Designing a minibinder against a plant oxidoreductase domain

The surface our binder covers belongs to an FAD/NAD(P)-binding domain from a green plant oxidoreductase. It takes in a glycine-rich turn and the helix that follows, a stretch mixing acidic and hydrophobic residues, a proline-rich loop and the end of the chain.

Target sequence: MIAGGTGITPMWQVAYHILSNPKDQTKVSLIFGNLSENDILIKEELDDLAKQYPEDFHVYYVVNEAGPGWTGGTGFISADTIKAHLPPPSEGTLTLRCGPPGMNKAMEAHLNGLGYTESMQYQF

Starting binder, 89 residues: SEDEKEFKKFFNSLSEEDKRKFIYRAGAFANLFSYVIKRRVKKGETFEQIDKKFSRILKRMIDLEEDKDYKIELKFFYRLFKKLLKLNQ

Backbone model:
């Protein structure tokens, strides 16, 4: 999952549905881009979800403006960030994206360049 | 209002697929923020604190957004957040 700003909302619904179903073995990895560390929508709720499902849910925050002590990513979500934090392209992998139009376009380009086929991608 | 007229024009210009996707995103926003508001109130936050925090974030997203159509979408979500906050009071 790659989300930006308010694009987190459909991601939460899908992630919560997967994680709350004990019959669903799907692992969820999320990259969440925001303007700054103080502008991360629902960070407390996402961190709590990651604590509740530590084996099945991982979140990595990327912000454009970071203060001292920030341990997440900075700048735009890069192809290297995707490679480091998302599963590699395979038939069992689906990448979801939702956010600003510029982010959606850039992430599509990165995913294509990393070998994710059209069938491995969905945009909300 | 002018914002509502602007949104209606924007929404009516969308393809049927893009309308369906927007409706899904709007429903997801409503469900999540209703949950978040209730959760934070239970944890001791006031409605005023919740309003101040999310209004600041959403307004900053609107102000910095350069894409005209996406700015309209963000303004819709800001108004939706305000309605949800009132409904939970």
């Amino acid at each position: 999952m790659i989300a930006g700003g308010t694009g987190i909302t459909p991601m939460w619904q899908v992630a919560y549905h997967i994680l709350s179903n004990p019959k669903d073995q799907t692992k969820v990895s999320l990259i969440f881009g925001n303007l700054s560390e103080n502008d991360i929508l629902i960070k407390e709720e996402l961190d709590d979800l990651a604590k509740q499902y530590p084996e099945d849910f991982h979140v990595y925050y990327v912000v454009n403006e970071a203060g001292p002590g920030w341990t997440g990513g900075t700048g735009f979500i890069s192809a290297d960030t995707i490679k480091a934090h998302l599963p590699p392209p395979s038939e069992g992998t689906l990448t979801l994206r939702c956010g600003p139009p510029g982010m959606n376009k850039a992430m599509e380009a990165h995913l294509n360049g990393l070998g994710y086929t059209e069938s491995m991608q969905y945009q909300f | 209002s002018e914002d509502e007229k602007e949104f209606k024009k924007f929404f009516n210009s969308l393809s049927e697929e893009d309308k369906r996707k927007f409706i899904y995103r709007a429903g997801a926003f409503a469900n999540l923020f209703s949950y978040v508001i209730k959760r934070r109130v239970k944890k001791g936050e006031t409605f005023e604190q919740i309003d101040k925090k999310f209004s600041r974030i959403l307004k900053r997203m609107i102000d910095l957004e350069e894409d005209k159509d996406y700015k309209i979408e963000l303004k819709f979500f800001y108004r939706l957040f305000k309605k949800l906050l009132k409904l939970n009071q």

The binder lays its second helix across this surface, supported by its third and fourth helices and the loop between them. All structures and outcomes here are computed, and none has been tested by experiment. Every mutation is in the binder, and each mutant is built on and compared with the current lead, which at first is the starting design.

1. Q: Would valine 36 to isoleucine, with leucine 64 to phenylalanine, change predicted binding? A: No, essentially not. Ile36, in helix 2, touches the target's Ile42 and Glu45 as valine does, and Phe64, in the loop, still rests on the target's Leu35. Larger hydrophobic side chains find no new partners here, and the starting design stays the lead.

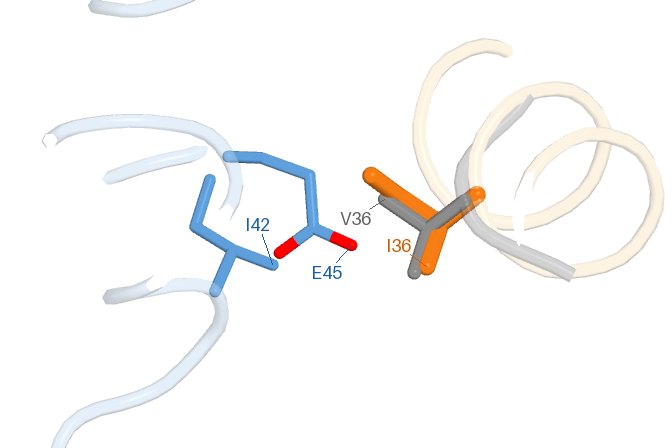
Valine 36 to isoleucine beside target Ile42 and Glu45, with the old side chain gray, the new one orange and target residues blue. Dashes in these pictures mark polar contacts in a single prediction; the text follows the consensus of the predictions, so the two can differ.

2. Q: Is modelled binding worse or better with arginine 40 to glutamate and leucine 58 to isoleucine? A: Worse. Arg40, in helix 2, forms a salt bridge with the target's Glu45, whereas Glu40 puts a negative charge near the target's Glu44. Repulsion is a likely cost, and the binder's Val36 loses its packing too. In helix 3, Ile58 gives up only a glancing contact with the target's Thr6. Neither mutation is kept.

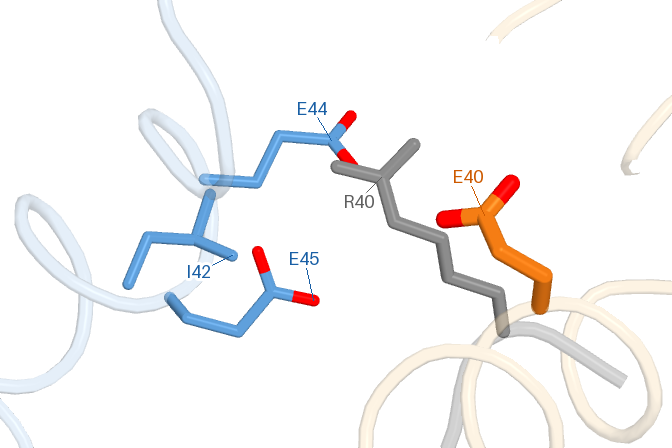
Arginine 40 to glutamate, with target Ile42, Glu44 and Glu45.

3. Q: What is the expected impact of lysine 21 to histidine and arginine 40 to tryptophan on binding strength? A: It decreases. His21, in helix 2, preserves lysine's hydrogen bond to the target's Gln123 backbone and its packing on Phe124. Trp40 reduces the salt bridge with the target's Glu45 to a hydrogen bond, and the binder's Val36 leaves the target's Ile42. Two positive charges go at once, so we cannot blame either site alone. The lead stands.

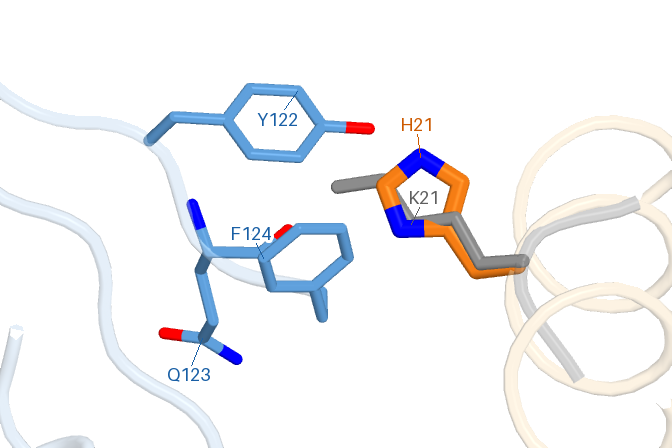
Lysine 21 to histidine, with target Tyr122, Gln123 and Phe124.

4. Q: Is the mutant with phenylalanine 33 to leucine and aspartate 67 to leucine predicted to be the better binder? A: No, it is predicted worse. Phe33, in helix 2, packs against the target's Thr9, which the smaller leucine only grazes. In the loop, Leu67 touches the target's Pro100 instead of Pro101. The binder's Tyr35 and Val36 also lose the target's Trp12 and Ile42, so helix 2 may sit less snugly. We discard both mutations.

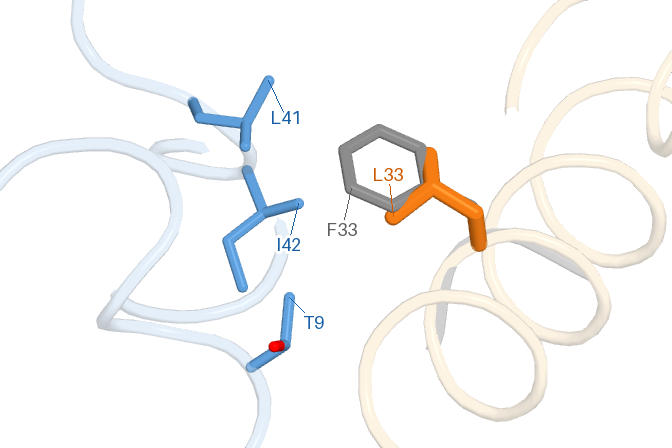
Phenylalanine 33 to leucine, with target Thr9, Leu41 and Ile42.

5. Q: Do leucine 32 to threonine and glutamate 45 to methionine weaken computed binding? A: No, they strengthen it. Thr32, in helix 2, gives up leucine's contact with the target's Ile42 but still packs on Thr9 and Trp12, and it adds a hydrogen bond to the Thr9 backbone. The binder's Glu45, in a loop, sits near the target's Glu44; methionine removes that like charge without making a lasting contact itself. Either change could help, and this mutant becomes the current lead.

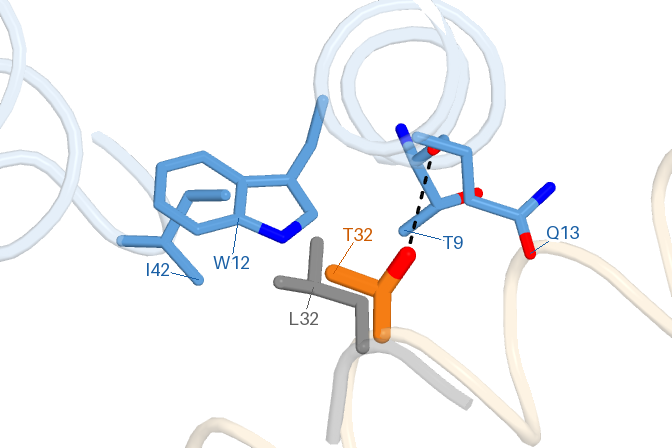
Leucine 32 to threonine, with target Thr9, Trp12, Gln13 and Ile42.

6. Q: Is the prediction for threonine 32 to leucine with isoleucine 57 to histidine better, worse or a tie? A: Worse. Leu32 regains the target's Ile42 but cannot supply the hydrogen bond to Thr9. His57, in helix 3, keeps isoleucine's contacts with the target's Asp39 and Leu41 and adds a hydrogen bond to the Asn38 backbone. The result supports threonine at 32, although histidine may have a cost of its own. The lead keeps Thr32 and Ile57.

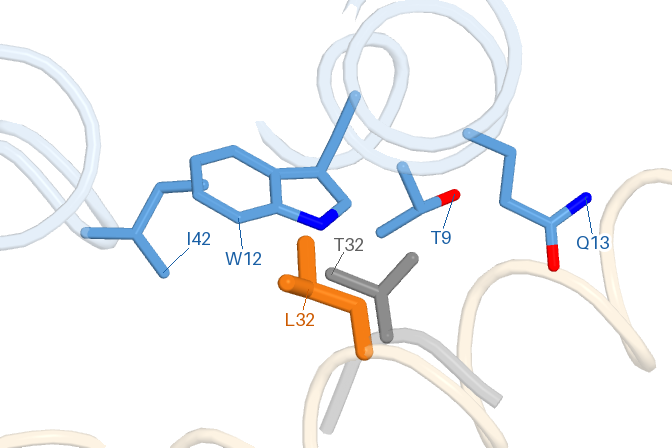
Threonine 32 to leucine, with target Thr9, Trp12, Gln13 and Ile42.

7. Q: Would phenylalanine 29 to arginine and arginine 60 to valine leave the modelled binder holding the target any differently? A: Yes, more weakly. Arg29, in helix 2, still touches the target's Thr9 but trades packing on Thr6 for a hydrogen bond. In helix 3, Arg60 bridges to the target's Asp39 and Glu65 and lies against Leu35. Short, uncharged valine merely brushes Leu35, which plausibly explains part of the decline. Neither mutation goes forward.

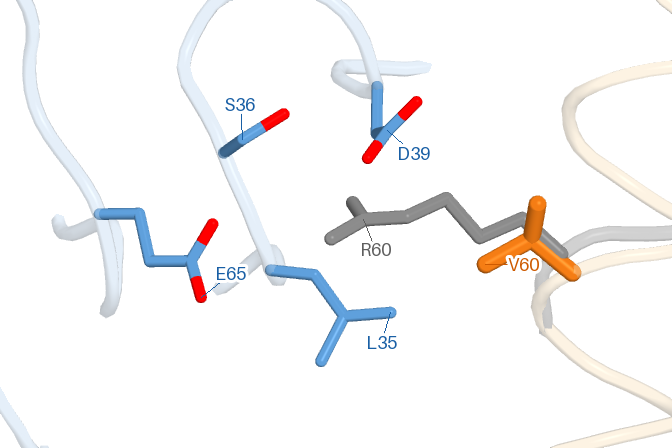
Arginine 60 to valine, with target Leu35, Ser36, Asp39 and Glu65.

8. Q: Is predicted binding worse or better with asparagine 31 to threonine and leucine 64 to isoleucine? A: Neither; it is about the same. Thr31, in helix 2, packs against the target's Gln13 where asparagine makes a hydrogen bond. The binder's Thr32 picks up a hydrogen bond to Gln13, perhaps compensating. Ile64 touches the target's Leu35 just as leucine does. The lead is unchanged.

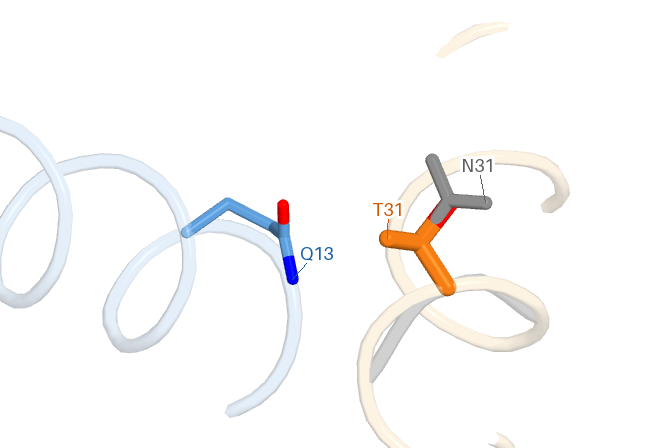
Asparagine 31 to threonine, with target Gln13.

9. Q: How do arginine 39 to histidine and tyrosine 70 to arginine affect computed binding strength? A: It falls. Arg39, in helix 2, makes salt bridges to the target's Glu45 and Asp48, while the mostly neutral histidine offers hydrogen bonds. In the loop, Tyr70 covers the target's Gly99, Pro100 and Pro101, but arginine touches only Pro101. Weaker charge pairing and reduced proline packing may both contribute, and we keep the lead.

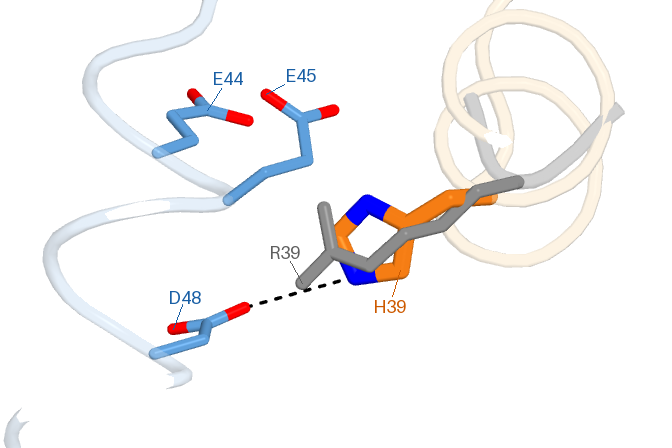
Arginine 39 to histidine, with target Glu44, Glu45 and Asp48.

10. Q: Take phenylalanine 33 to methionine, leucine 64 to asparagine, glutamate 66 to glutamine and tyrosine 70 to methionine together: is this predicted to be the better binder? A: Yes, it is predicted better. Met33 packs on the target's Leu41 instead of Thr9 and Ile42. Met70 lets go of the target's Gly99 but holds both prolines, and Asn64 still touches its Leu35. Loop position 66 loses a negative charge, with no stable contact before or after. In helix 4, the binder's Leu74 now meets the target's Thr6. Flexible methionines may let the surfaces settle together, but the contacts single out no cause. All four mutations enter the current lead.

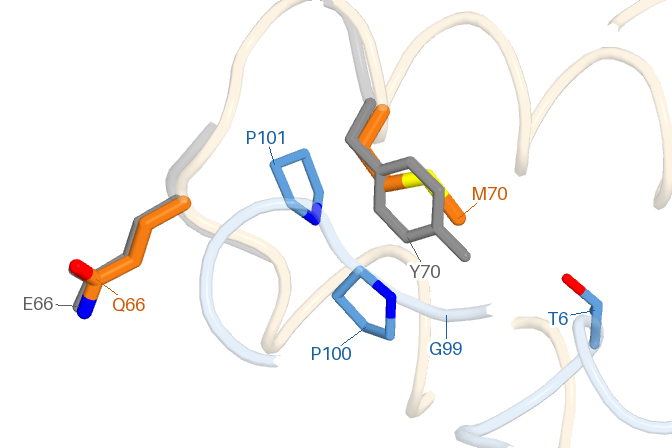
Tyrosine 70 to methionine and glutamate 66 to glutamine, with target Thr6, Gly99, Pro100 and Pro101.

11. Q: Are arginine 25 to tyrosine and alanine 28 to tyrosine expected to weaken binding? A: Yes, greatly. In helix 2, Arg25 packs on the target's Cys98 and Phe124, and Ala28 fits against its Thr9 and Pro10. The tyrosines make plenty of contacts: Tyr25 hydrogen bonds to the target's Thr6 and Gly7, and Tyr28 reaches its Gln13 and Phe124. Yet the binder's Lys21 and Tyr24 both lose Phe124, and the hydrogen bond to the target's Gln123 disappears. Two bulky rings probably disturb a close fit, so both are dropped.

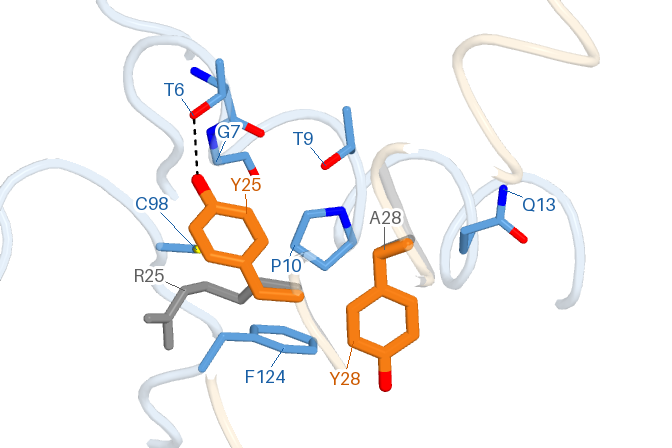
Arginine 25 to tyrosine and alanine 28 to tyrosine, with target Thr6, Gly7, Thr9, Pro10, Gln13, Cys98 and Phe124.

12. Q: Better, worse or tie: what is predicted for lysine 21 to phenylalanine with asparagine 64 to methionine? A: Worse. Phe21 still packs on the target's Phe124, but its ring cannot replace lysine's hydrogen bond to the Gln123 backbone. The binder's Asn31 also loses its hydrogen bond to the target's Gln13. Met64 retains the usual contact with target Leu35, making position 21 the likelier source of trouble. The lead stays.

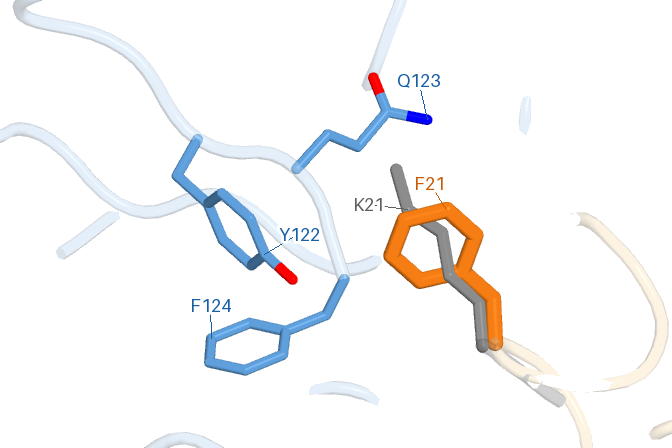
Lysine 21 to phenylalanine, with target Tyr122, Gln123 and Phe124.

13. Q: Would arginine 40 to phenylalanine and methionine 61 to arginine alter predicted binding? A: Yes, it becomes much weaker. In the lead, Arg40 pairs with the target's Glu44 and Glu45, which phenylalanine hardly touches. Met61, in helix 3, lies against the target's Gly5; arginine moves to Pro100, and the binder's Met70 loses that proline. A long charged side chain may suit this spot poorly, though the two effects are not separated. We keep neither mutation.

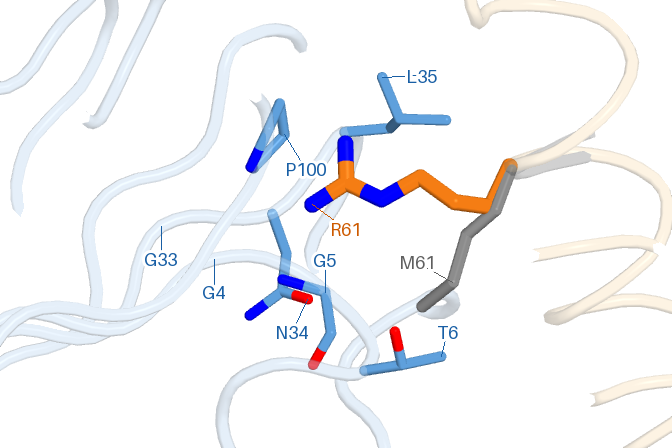
Methionine 61 to arginine, with target Gly4, Gly5, Thr6, Gly33, Asn34, Leu35 and Pro100.

14. Q: Is computed binding worse or better with glutamate 2 to proline and aspartate 67 to tyrosine? A: Better. Asp67 touches only the target's Pro101, whereas tyrosine spreads over Gly5, Leu35 and Pro100, and the binder's Asp69 takes over Pro101. A flat ring suits a surface where glycine leaves the backbone exposed. Position 2, in helix 1, has no persistent target contact either way, so tyrosine is the likelier contributor, though it is not tested alone. Both join the current lead.

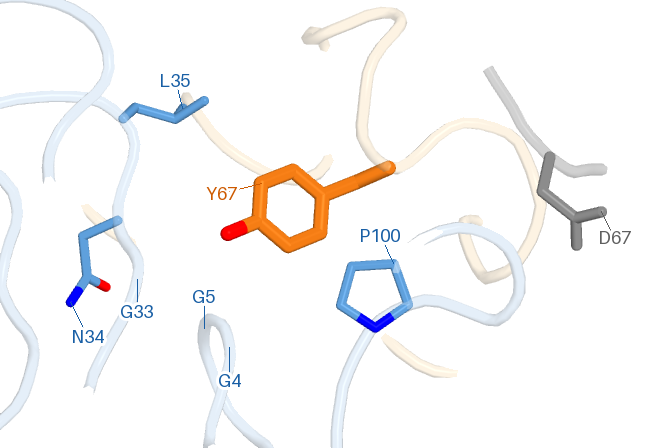
Aspartate 67 to tyrosine, with the old binder laid onto the new pose, beside target Gly4, Gly5, Gly33, Asn34, Leu35 and Pro100.

15. Q: What do lysine 43 to leucine and leucine 74 to phenylalanine do to modelled binding strength? A: They lower it. Lys43, in helix 2, forms salt bridges with the target's Glu44 and Asp48, and leucine makes no sustained contact. Phe74 still touches the target's Thr6, but the binder's Tyr67 loses target Gly5 and its Asp69 loses Pro101. The missing charge, a nudge from the larger ring, or both could be responsible. The lead is retained.

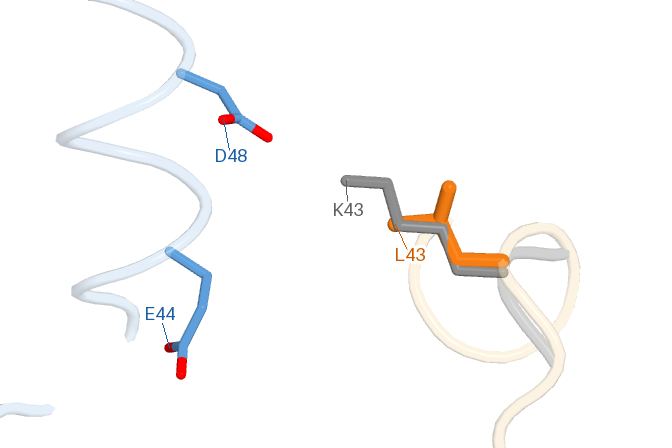
Lysine 43 to leucine, with target Glu44 and Asp48.

16. Q: Is the mutant with arginine 40 to valine and phenylalanine 54 to tyrosine predicted to bind better? A: No, it is predicted comparable. Tyr54, in helix 3, packs on the target's Leu41 as phenylalanine does. Val40 abandons both salt bridges, and the binder's Lys43 loses the target's Glu44, but the binder's Lys53 steps in to pair with it. Arg40 thus looks replaceable here, perhaps because another positive charge can cover for it. The lead does not change.

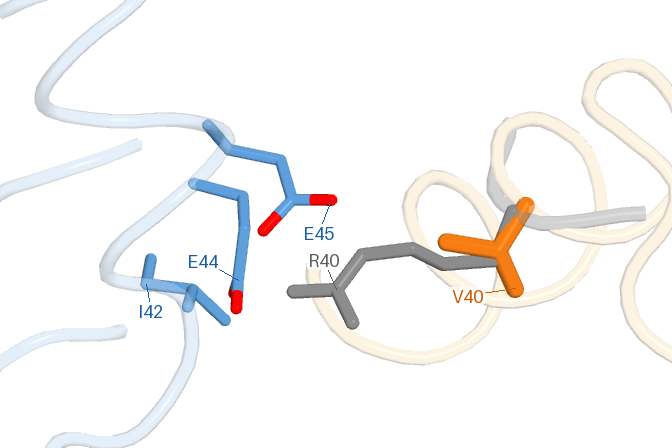
Arginine 40 to valine, with target Ile42, Glu44 and Glu45.

The best design overall is mutant 14, carrying Pro2, Thr32, Met33, Met45, Asn64, Gln66, Tyr67 and Met70. It is predicted to bind far better than the start, and its interface is modelled with confidence.

Final binder: SPDEKEFKKFFNSLSEEDKRKFIYRAGAFANTMSYVIKRRVKKGMTFEQIDKKFSRILKRMIDNEQYKDMKIELKFFYRLFKKLLKLNQ

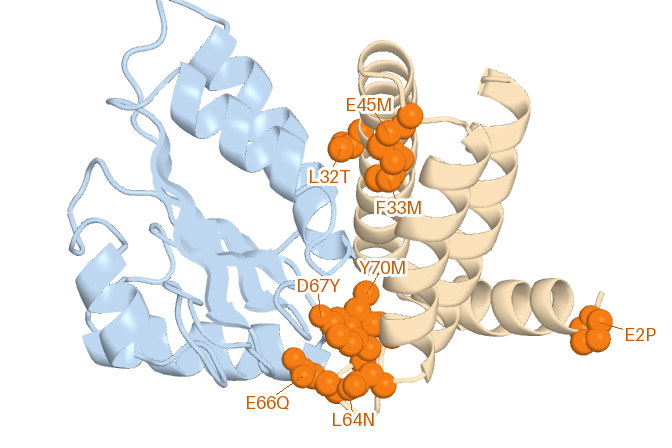
The whole final complex, with the target pale blue, the binder pale orange and side chains that differ from the start as orange spheres.

So what does this target want? Bearing in mind that the mutations come in groups, the predictions favor a close-fitting helix 2, with small Ala28 against the target's Thr9 and Pro10 and a hydroxyl at 32 to meet the Thr9 backbone. The binder's Lys21, Tyr24 and Arg25 gather around the target's terminal Phe124, with lysine also donating a hydrogen bond.

They favor positive charge opposite the acidic stretch: binder Arg39 and Lys43 for the target's Glu44, Glu45 and Asp48, and binder Arg56 and Arg60 for its Asp39. Uncharged packing suits the rest, with binder Met33 and Phe54 on target Leu41, and binder Met61, Tyr67 and Met70 over the glycine-rich turn and the prolines. Binder position 64 accepts varied side chains, and 31, 36 and 54 tolerate modest swaps.

The predictions argue against binder acids near the target's Glu44, large rings at 40, paired bulky rings at 25 and 28, and arginine at 61 or 70.